Recognition of a bacterial DUF4911 domain-containing protein by an antibody Fv

The surface covered by the Fv on its target, a bacterial DUF4911 domain-containing protein, was mostly helical. Aromatic and aliphatic side chains lay among acidic ones, with loops and a short stretch of strand completing the site. All structures and binding effects described here were predicted by computation, and none was measured in a laboratory.

Target sequence: MQLFHFIIRVPKEHSSFIYFQMEACEGLGFYSTLEFIPGQSFRDIDIKGPIEFKEETLDLLNGLKKSTKLEFLKDEVIIDS

Starting Fv: VH: QVQLVQSGAEVKKPGSSVKVSCKASGGTFSDSLVSWVRQAPGQGLEWMGWIFPTLGLTNYAQKFQGRVIITADESSNTAYMELNSLKSEDTAVYYCAKWILEETYIGGVGHFRITTIWGQGTMVTVSS VL: DIVLTQTPLSLPVSLGDQASISCRSSQSFLQSKGSSSVHWYLQKPGQSPKLLIYKGSNRISGVPDRFSGSGSGTDFTLKISRVEAEDLGVYFCSQYVLFLRITFGAGTKLELK

A model of the two together, with the target as the first chain:
């Protein structure tokens, strides 16, 4: 099974807004915050989902760039083994 | 225990504006969405829009775009909804609702869900 | 836009009856942006709406197990196995879409015969 895999970086104050958006769009994929140091000004968010939802997830995330400083750190396809 | 307390009922004339307040008591609006939903007498719920106060971001329902302004003042824990150019069909109870990401655990794994807390509602009557 | 169609609009019951409320979404996951399941609210007379069921079948804390939600795609159902007096009121389904746009069904009034 192929999964899209994004890692995005946002300011820490914006992470919950990303979570609201991902949670509301049930079925696109799973998201989690990667480990961070206390006081760190940013959060890295790991987003994975079925490859057939990659384009819709990109549409969401690219749309959110207009509202937040969202940077892609990783954009890959992985194999769920 | 968080409560949302809204301003009192208002009677308005057509063409005027109303600004309803919604104050969080026992908590804040941090990391939450504040949504405004109205209900005309005997009718269903109608979403008007929301604000994410941390970022000052808003999203308005198309029907109200251009007439509604939703704002928040984090220092006073108060959100506001202003509806302009009032008409008789704007007579309704106006609710604020706080939408919260709650972390829950299922089988030892953390998950988020969106939960809600609603204000008591504010009756706005528009009549000549 | 998403339209949620609830049926019936009025559901007269006797206490102890089973009740079933339908919510149909105008769009499915396959026809548009990623879909969320529906959420169910109860508005008791004179009160604000309260969330009962999140994401189709997940009861909110304190909601009795006589309430159950089911469905997928565009068709969703809320069932009450044995109606009690405190269950009376108006039930709304709701759905979220991309950028967290929100819609409500027109409501189903659960009332005594």
């Amino acid at each position: 099974m192929q999964l899209f895999h994004f890692i995005i970086r946002v300011p820490k104050e914006h992470s919950s807004f990303i979570y609201f958006q991902m949670e509301a769009c049930e079925g696109l994929g799973f998201y989690s915050t990667l480990e961070f140091i206390p006081g760190q000004s940013f959060r890295d968010i790991d987003i994975k989902g079925p490859i057939e939802f990659k384009e819709e997830t990109l549409d969401l995330l690219n749309g959110l760039k207009k509202s937040t400083k969202l940077e892609f750190l990783k954009d890959e396809v992985i194999i769920d083994s | 225990q968080v409560q949302l307390v809204q301003s009192g009922a208002e009677v308005k004339k057509p063409g005027s504006s109303v600004k309803v307040s919604c104050k969080a008591s026992g908590g804040t609006f941090s990391d939450s969405l504040v949504s405004w939903v109205r209900q005309a007498p005997g009718q269903g719920l109608e979403w008007m829009g929301w604000i994410f106060p941390t970022l000052g971001l808003t999203n308005y329902a198309q029907k109200f775009q251009g007439r509604v302004i939703i704002t928040a003042d984090e220092s006073s824990n108060t959100a506001y909804m202003e509806l302009n150019s009032l008409k008789s069909e704007d007579t309704a109870v106006y609710y604020c609702a706080k939408w919260i990401l709650e972390e829950t655990y299922i089988g030892g794994v953390g998950h988020f869900r969106i939960t809600t807390i609603w204000g008591q509602g504010t009756m706005v009557t528009v009549s000549s | 836009d998403i339209v949620l169609t609830q049926t019936p609009l009025s559901l007269p019951v006797s206490l102890g009856d089973q009740a079933s409320i339908s919510c149909r979404s105008s769009q499915s996951f396959l026809q548009s942006k990623g879909s969320s399941s529906v959420h169910w609210y109860l508005q008791k007379p004179g009160q604000s709406p309260k969330l009962l069921i999140y994401k189709g079948s997940n009861r909110i804390s304190g909601v009795p197990d006589r309430f159950s939600g089911s469905g997928s795609g565009t068709d969703f159902t809320l069932k009450i196995s044995r109606v009690e007096a405190e269950d009376l009121g108006v039930y709304f389904c709701s759905q979220y879409v991309l950028f967290l746009r929100i819609t409500f069904g027109a409501g189903t009034k659960l009332e005594l015969k």

Numbering runs sequentially along each chain and follows no antibody scheme. Binder residues carry the prefix VH or VL; all others belong to the target.

1. The first trial combined VH p.Leu55Val with VL p.Ser35Leu. VH Leu55, in CDR-H2, had rested against His14 and Phe17, while VL Ser35, in CDR-L1, had grazed Glu26. The variant was predicted to bind more avidly than the starting design and became the running best. The valine met Glu13 and His14, and the new leucine reached Gly27, Leu28 and Phe53. Covering this nonpolar loop patch plausibly helped, although neither swap was tested alone.

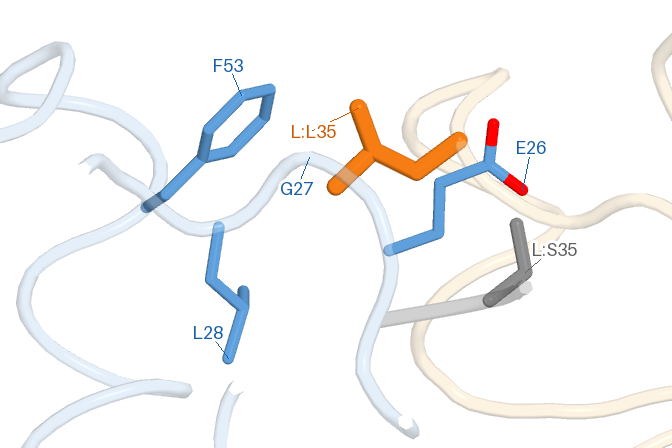
VL p.Ser35Leu, with the old binder laid onto the new pose, shows the old side chain in gray, the new in orange, and target Glu26, Gly27, Leu28 and Phe53 in blue. Only one of the repeated predictions is pictured each time, with dashes for its possible hydrogen bonds; some don't hold up in repeat predictions, and the text doesn't count them.

2. VH p.Leu101Pro and VL p.Leu100Gln changed both CDR3 loops. The VH leucine had contacted Tyr19, Phe20 and Glu23, and the VL leucine Phe20 and Ala24. The modelled complex seemed far more loosely bound, and both swaps were dropped. No reliable binding geometry emerged. Proline may have distorted its loop, or glutamine may have suited the nonpolar surroundings of Phe20 poorly.

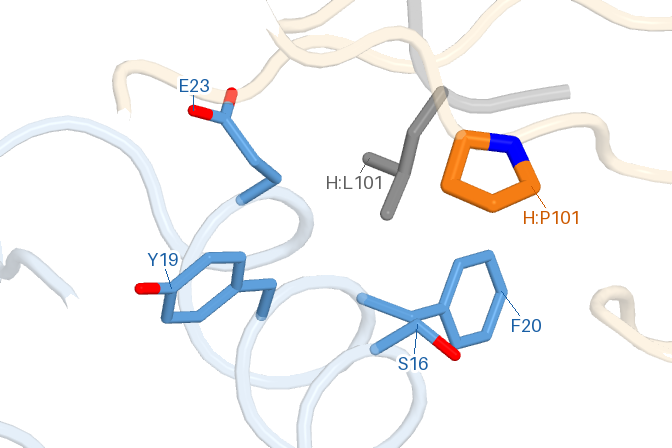
VH p.Leu101Pro is shown with target Ser16, Tyr19, Phe20 and Glu23.

3. VH p.Phe52Ile and VH p.Phe112Val replaced a CDR-H2 ring lying against Phe17 and a CDR-H3 ring touching Tyr19, Glu23 and Tyr31, respectively. The computed call was far worse, and the running best stood. The variant could not be placed with confidence, so it remained conjecture that the smaller, branched side chains left gaps.

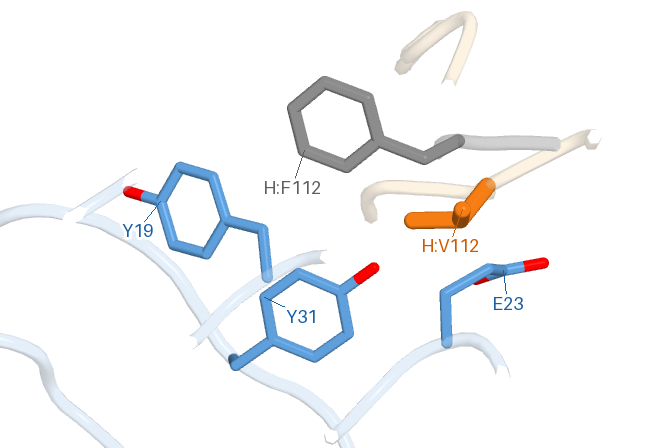
VH p.Phe112Val, laid onto the earlier design's pose, appears beside target Tyr19, Glu23 and Tyr31.

4. VH p.Ser30Arg, VH p.Leu57Ser and VH p.Phe112Arg came together. VH Ser30, in CDR-H1, had lacked a steady partner; VH Leu57, in CDR-H2, had touched Phe17 and Ser67; and VH Phe112 had met Tyr19, Glu23 and Tyr31. Predicted affinity showed an improvement over the running best, and all three were kept. VH Arg30 found no lasting contact, while VH Ser57 retained Phe17 and hydrogen-bonded to Ser67. VH Arg112 lay against Tyr31 and bonded to its backbone, and VH Phe52 gained Ser16 and Phe20. Arginine's long stem and hydrogen-donating tip may have suited the strand, but its contribution was not isolated.

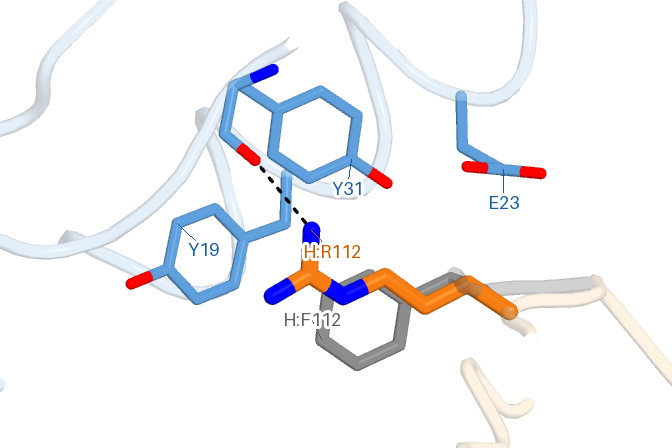
VH p.Phe112Arg is shown with target Tyr19, Glu23 and Tyr31.

5. This trial joined VH p.Ser57Val, VL p.Lys33Arg and VL p.Leu100Tyr. The serine had engaged Phe17 and Ser67, the CDR-L1 lysine Phe53, and the leucine Phe20 and Ala24. Computed affinity went down sharply, and none was retained. The valine touched only Ser67, without a hydrogen bond; the arginine exchanged Phe53 for a salt bridge to Glu56; and the tyrosine kept the leucine's partners. The new charge pair may have been poor compensation for lost packing against two aromatic rings.

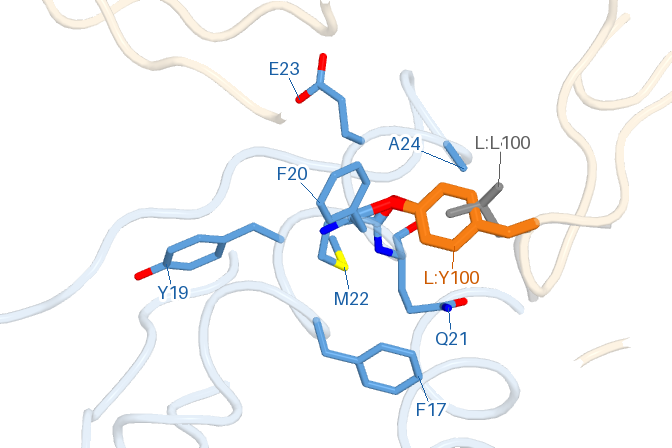
VL p.Leu100Tyr appears among target residues including Phe17, Phe20, Gln21 and Ala24.

6. VH p.Ser32Thr altered a CDR-H1 residue that had only brushed Phe20. It appeared to have no appreciable effect on predicted binding and was not adopted. Threonine made the same marginal contact, so its extra methyl group probably had little to cover.

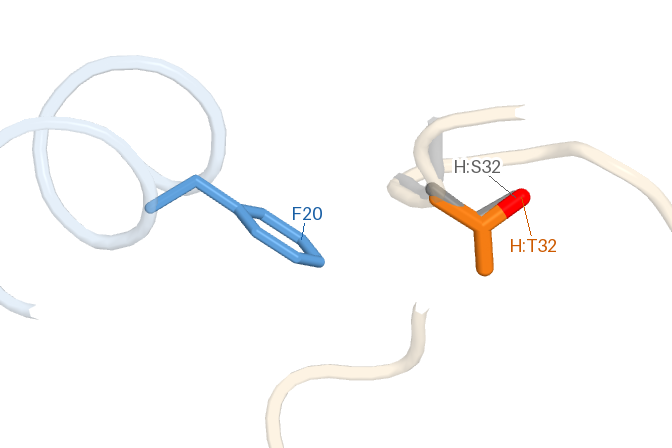
VH p.Ser32Thr is shown beside target Phe20.

7. VH p.Trp50Ala accompanied VL p.Leu30Arg. The CDR-H2 tryptophan had leaned on Phe17, and the CDR-L1 leucine had skimmed Glu56. The variant was expected to bind far less avidly than the running best and was set aside. The alanine made no steady contact and the arginine scarcely reached Gly27, while contacts shifted elsewhere, VL Leu100 losing Phe20. Removing the broad indole from Phe17 was a plausible cause, though inseparable from the added charge.

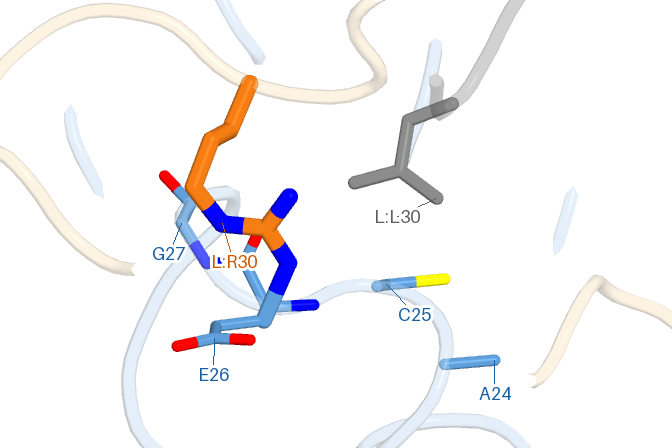
VL p.Leu30Arg, with the old binder laid onto the new pose, appears near target Ala24, Cys25, Glu26 and Gly27.

8. VH p.Phe52Gln was paired with VL p.Leu35Lys. The phenylalanine had spanned Ser16, Phe17 and Phe20, and the leucine had touched Phe53. The modelled complex seemed much more loosely bound, leaving the running best unchanged. Glutamine retained only Phe17, and lysine merely grazed Glu26. Both polar replacements gave up contact with a target ring, which probably reduced hydrophobic burial.

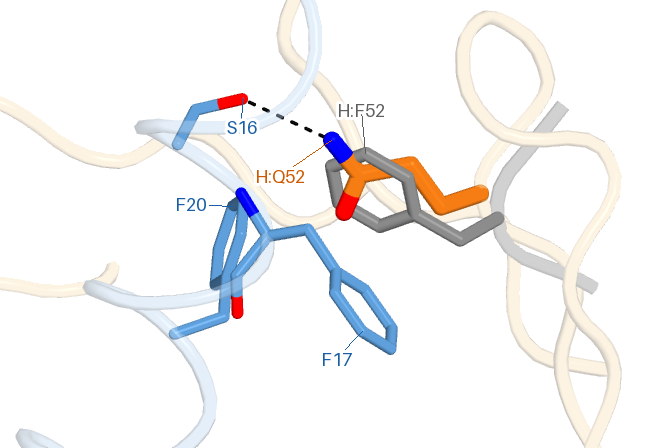
VH p.Phe52Gln is shown with target Ser16, Phe17 and Phe20.

9. VH p.Ser32Lys, VL p.Ser37Asp and VL p.Leu100Phe were tried together. VH Ser32 had brushed Phe20, VL Ser37 in CDR-L1 had made a backbone hydrogen bond with Glu26, and VL Leu100 had covered Phe20 and Ala24. The computed call was no real difference, and none was carried forward. The lysine stayed peripheral, and the aspartate lost the bond and hardly touched Ala24. Phenylalanine preserved the packing and added a backbone hydrogen bond with Gln21. Gains and losses may have cancelled, or each may have been small.

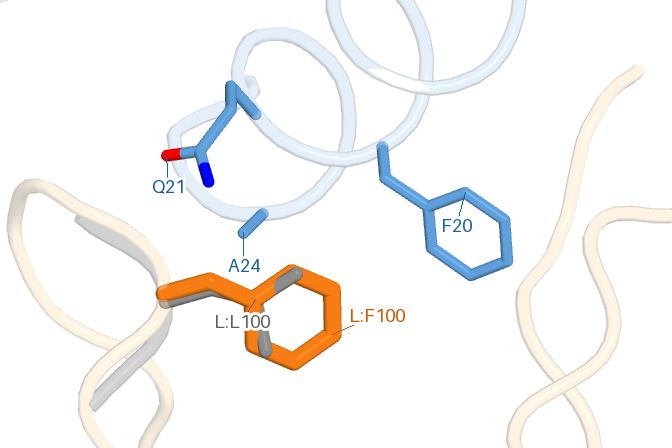
VL p.Leu100Phe appears with target Phe20, Gln21 and Ala24.

10. VH p.Ile100Lys and VL p.Leu35Val replaced a CDR-H3 isoleucine at the fringe of Phe20 and the leucine against Phe53. Predicted affinity showed a decline from the running best, and both were discarded. Lysine remained at the fringe, while valine met Gly27 instead of Phe53. Valine was perhaps too short, although the lysine could also have unsettled its loop.

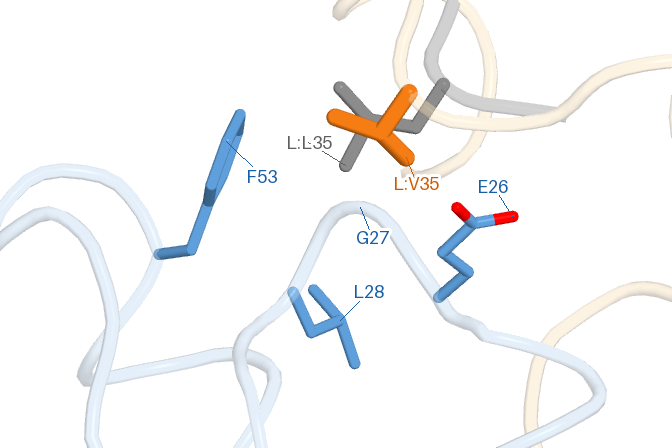
VL p.Leu35Val is shown with target Glu26, Gly27, Leu28 and Phe53.

11. This trial combined VH p.Ser57Asp, VL p.Leu35Phe and VL p.Phe99His. The serine had engaged Phe17 and Ser67, the leucine Phe53, and the CDR-L3 phenylalanine Leu60, Gly63 and Leu64. Modelled affinity went down, and the running best stood. Aspartate kept the serine's partners, but VL Phe35 only skimmed Glu26 and VL His99 retained Leu60 alone. Thinner nonpolar packing by VL was a likely explanation.

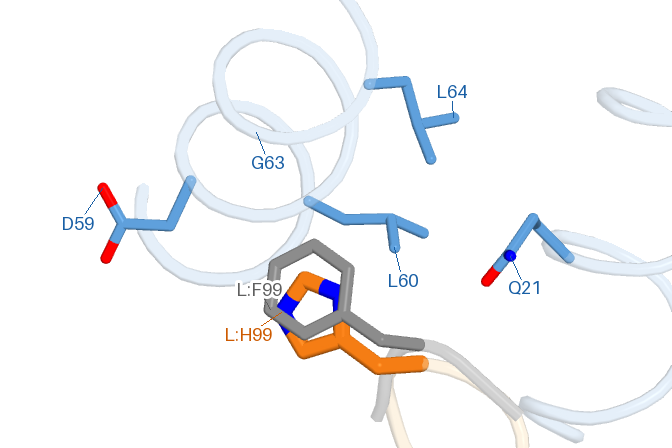
VL p.Phe99His appears with target Gln21, Asp59, Leu60, Gly63 and Leu64.

12. VH p.Trp99Tyr changed a CDR-H3 residue in glancing contact with Phe20. It appeared to improve predicted binding and entered the running best. Tyrosine touched Phe20 just as lightly, so its own contacts did not explain the gain. Elsewhere, VH Arg112 acquired Tyr19 and VL Leu100 acquired Gln21, suggesting that the smaller ring let the loops settle closer.

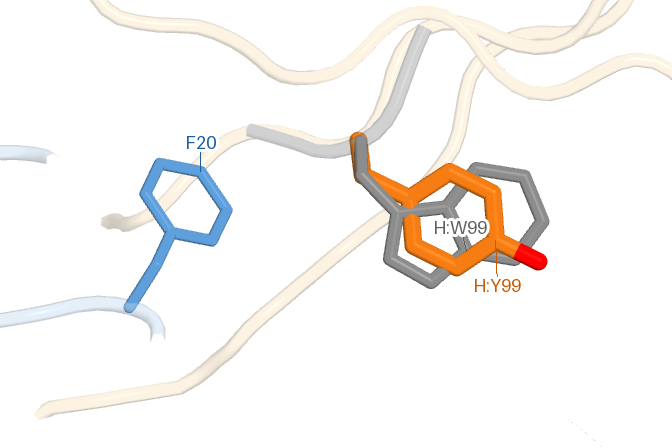
VH p.Trp99Tyr is shown beside target Phe20.

13. VH p.Ser57Ala removed the hydroxyl from a residue that had touched Phe17 and hydrogen-bonded to Ser67. The variant was predicted to bind about as well as the running best, and serine stayed. Alanine kept only the Phe17 contact, implying that the hydrogen bond contributed little, perhaps because water could satisfy the same groups.

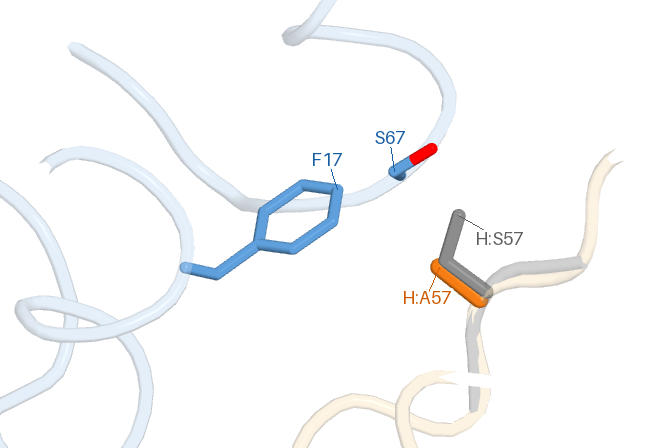
VH p.Ser57Ala appears with target Phe17 and Ser67.

14. VH p.Ser57His and VH p.Tyr99Val replaced the serine beside Phe17 and Ser67 and the tyrosine grazing Phe20. The computed complex seemed far more loosely bound, and neither was kept. Histidine contacted His14, Phe17 and Ser67, hydrogen-bonding to His14 and the Ser67 backbone, while the new valine remained marginal. However, VH Val55 lost Phe17 and Ser67, and VH Phe52 lost Ser16. Histidine may have displaced its neighbours, or CDR-H3 may have needed the aromatic ring for support.

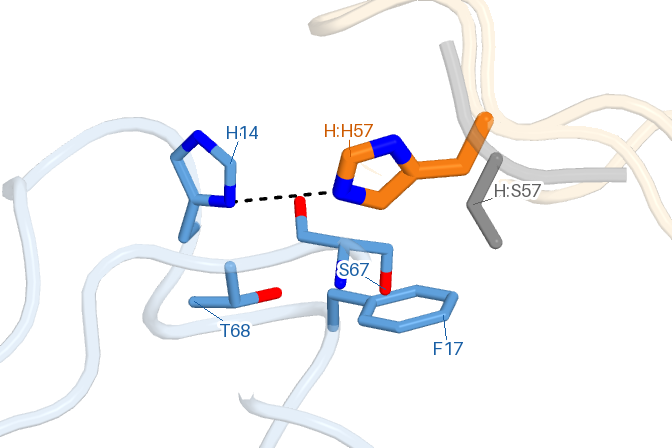
VH p.Ser57His is shown with target His14, Phe17, Ser67 and Thr68.

15. VL p.Tyr96Lys exchanged a CDR-L3 ring resting on Ala24. The predicted call was worse, and tyrosine stayed. Lysine still touched Ala24, and VL Leu98 gained Cys25, so the contacts left the decline unexplained. Placing a charge against alanine's methyl group may have carried a desolvation cost.

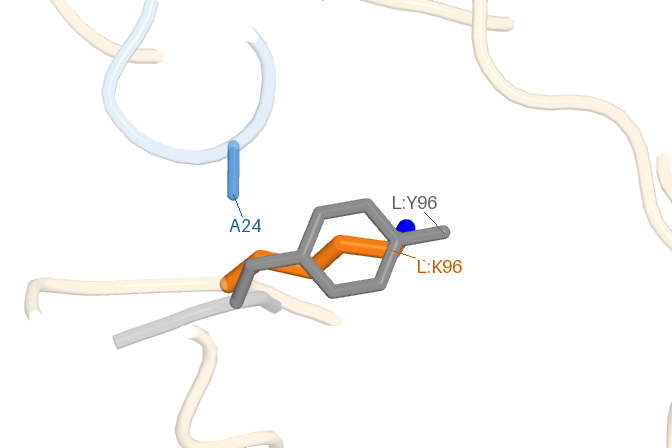
VL p.Tyr96Lys appears beside target Ala24.

The best design overall came from trial 12. It carried VH p.Ser30Arg, VH p.Leu55Val, VH p.Leu57Ser, VH p.Trp99Tyr, VH p.Phe112Arg and VL p.Ser35Leu, and was predicted to bind far better than the start, with a confidently modelled interface.

Final Fv: VH: QVQLVQSGAEVKKPGSSVKVSCKASGGTFRDSLVSWVRQAPGQGLEWMGWIFPTVGSTNYAQKFQGRVIITADESSNTAYMELNSLKSEDTAVYYCAKYILEETYIGGVGHRRITTIWGQGTMVTVSS VL: DIVLTQTPLSLPVSLGDQASISCRSSQSFLQSKGLSSVHWYLQKPGQSPKLLIYKGSNRISGVPDRFSGSGSGTDFTLKISRVEAEDLGVYFCSQYVLFLRITFGAGTKLELK

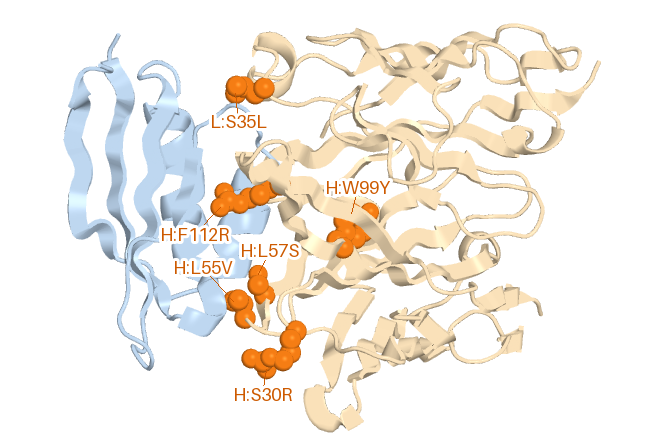
The whole final complex shows the target in pale blue, the binder in pale orange, and the side chains that differ from the start as orange spheres.

The predictions favored nonpolar cover over Phe17, Phe20 and Ala24, supplied by aromatic VH Trp50, VH Phe52 and VL Tyr96 and aliphatic VH Leu101, VH Ile114 and VL Leu100. Around this core, the preferred design set VL Leu35 against Leu28 and Phe53, and VL Phe99 against Leu60 and Gly63. Polar contacts joined VH Arg112 to the Tyr31 backbone, VH Asp31 to Ser16, and VL Lys55 to Glu23. Tyrosine was preferred to tryptophan at VH 99, and a small serine or alanine sufficed at VH 57.

The predictions disfavored lysine at VL 96 and variants that shrank the core side chains, made them polar or replaced VL Leu35, although most of that evidence came from combined swaps. Extra hydrogen bonds or a new salt bridge did not rescue predicted affinity where packing against the target's aromatic rings was lost.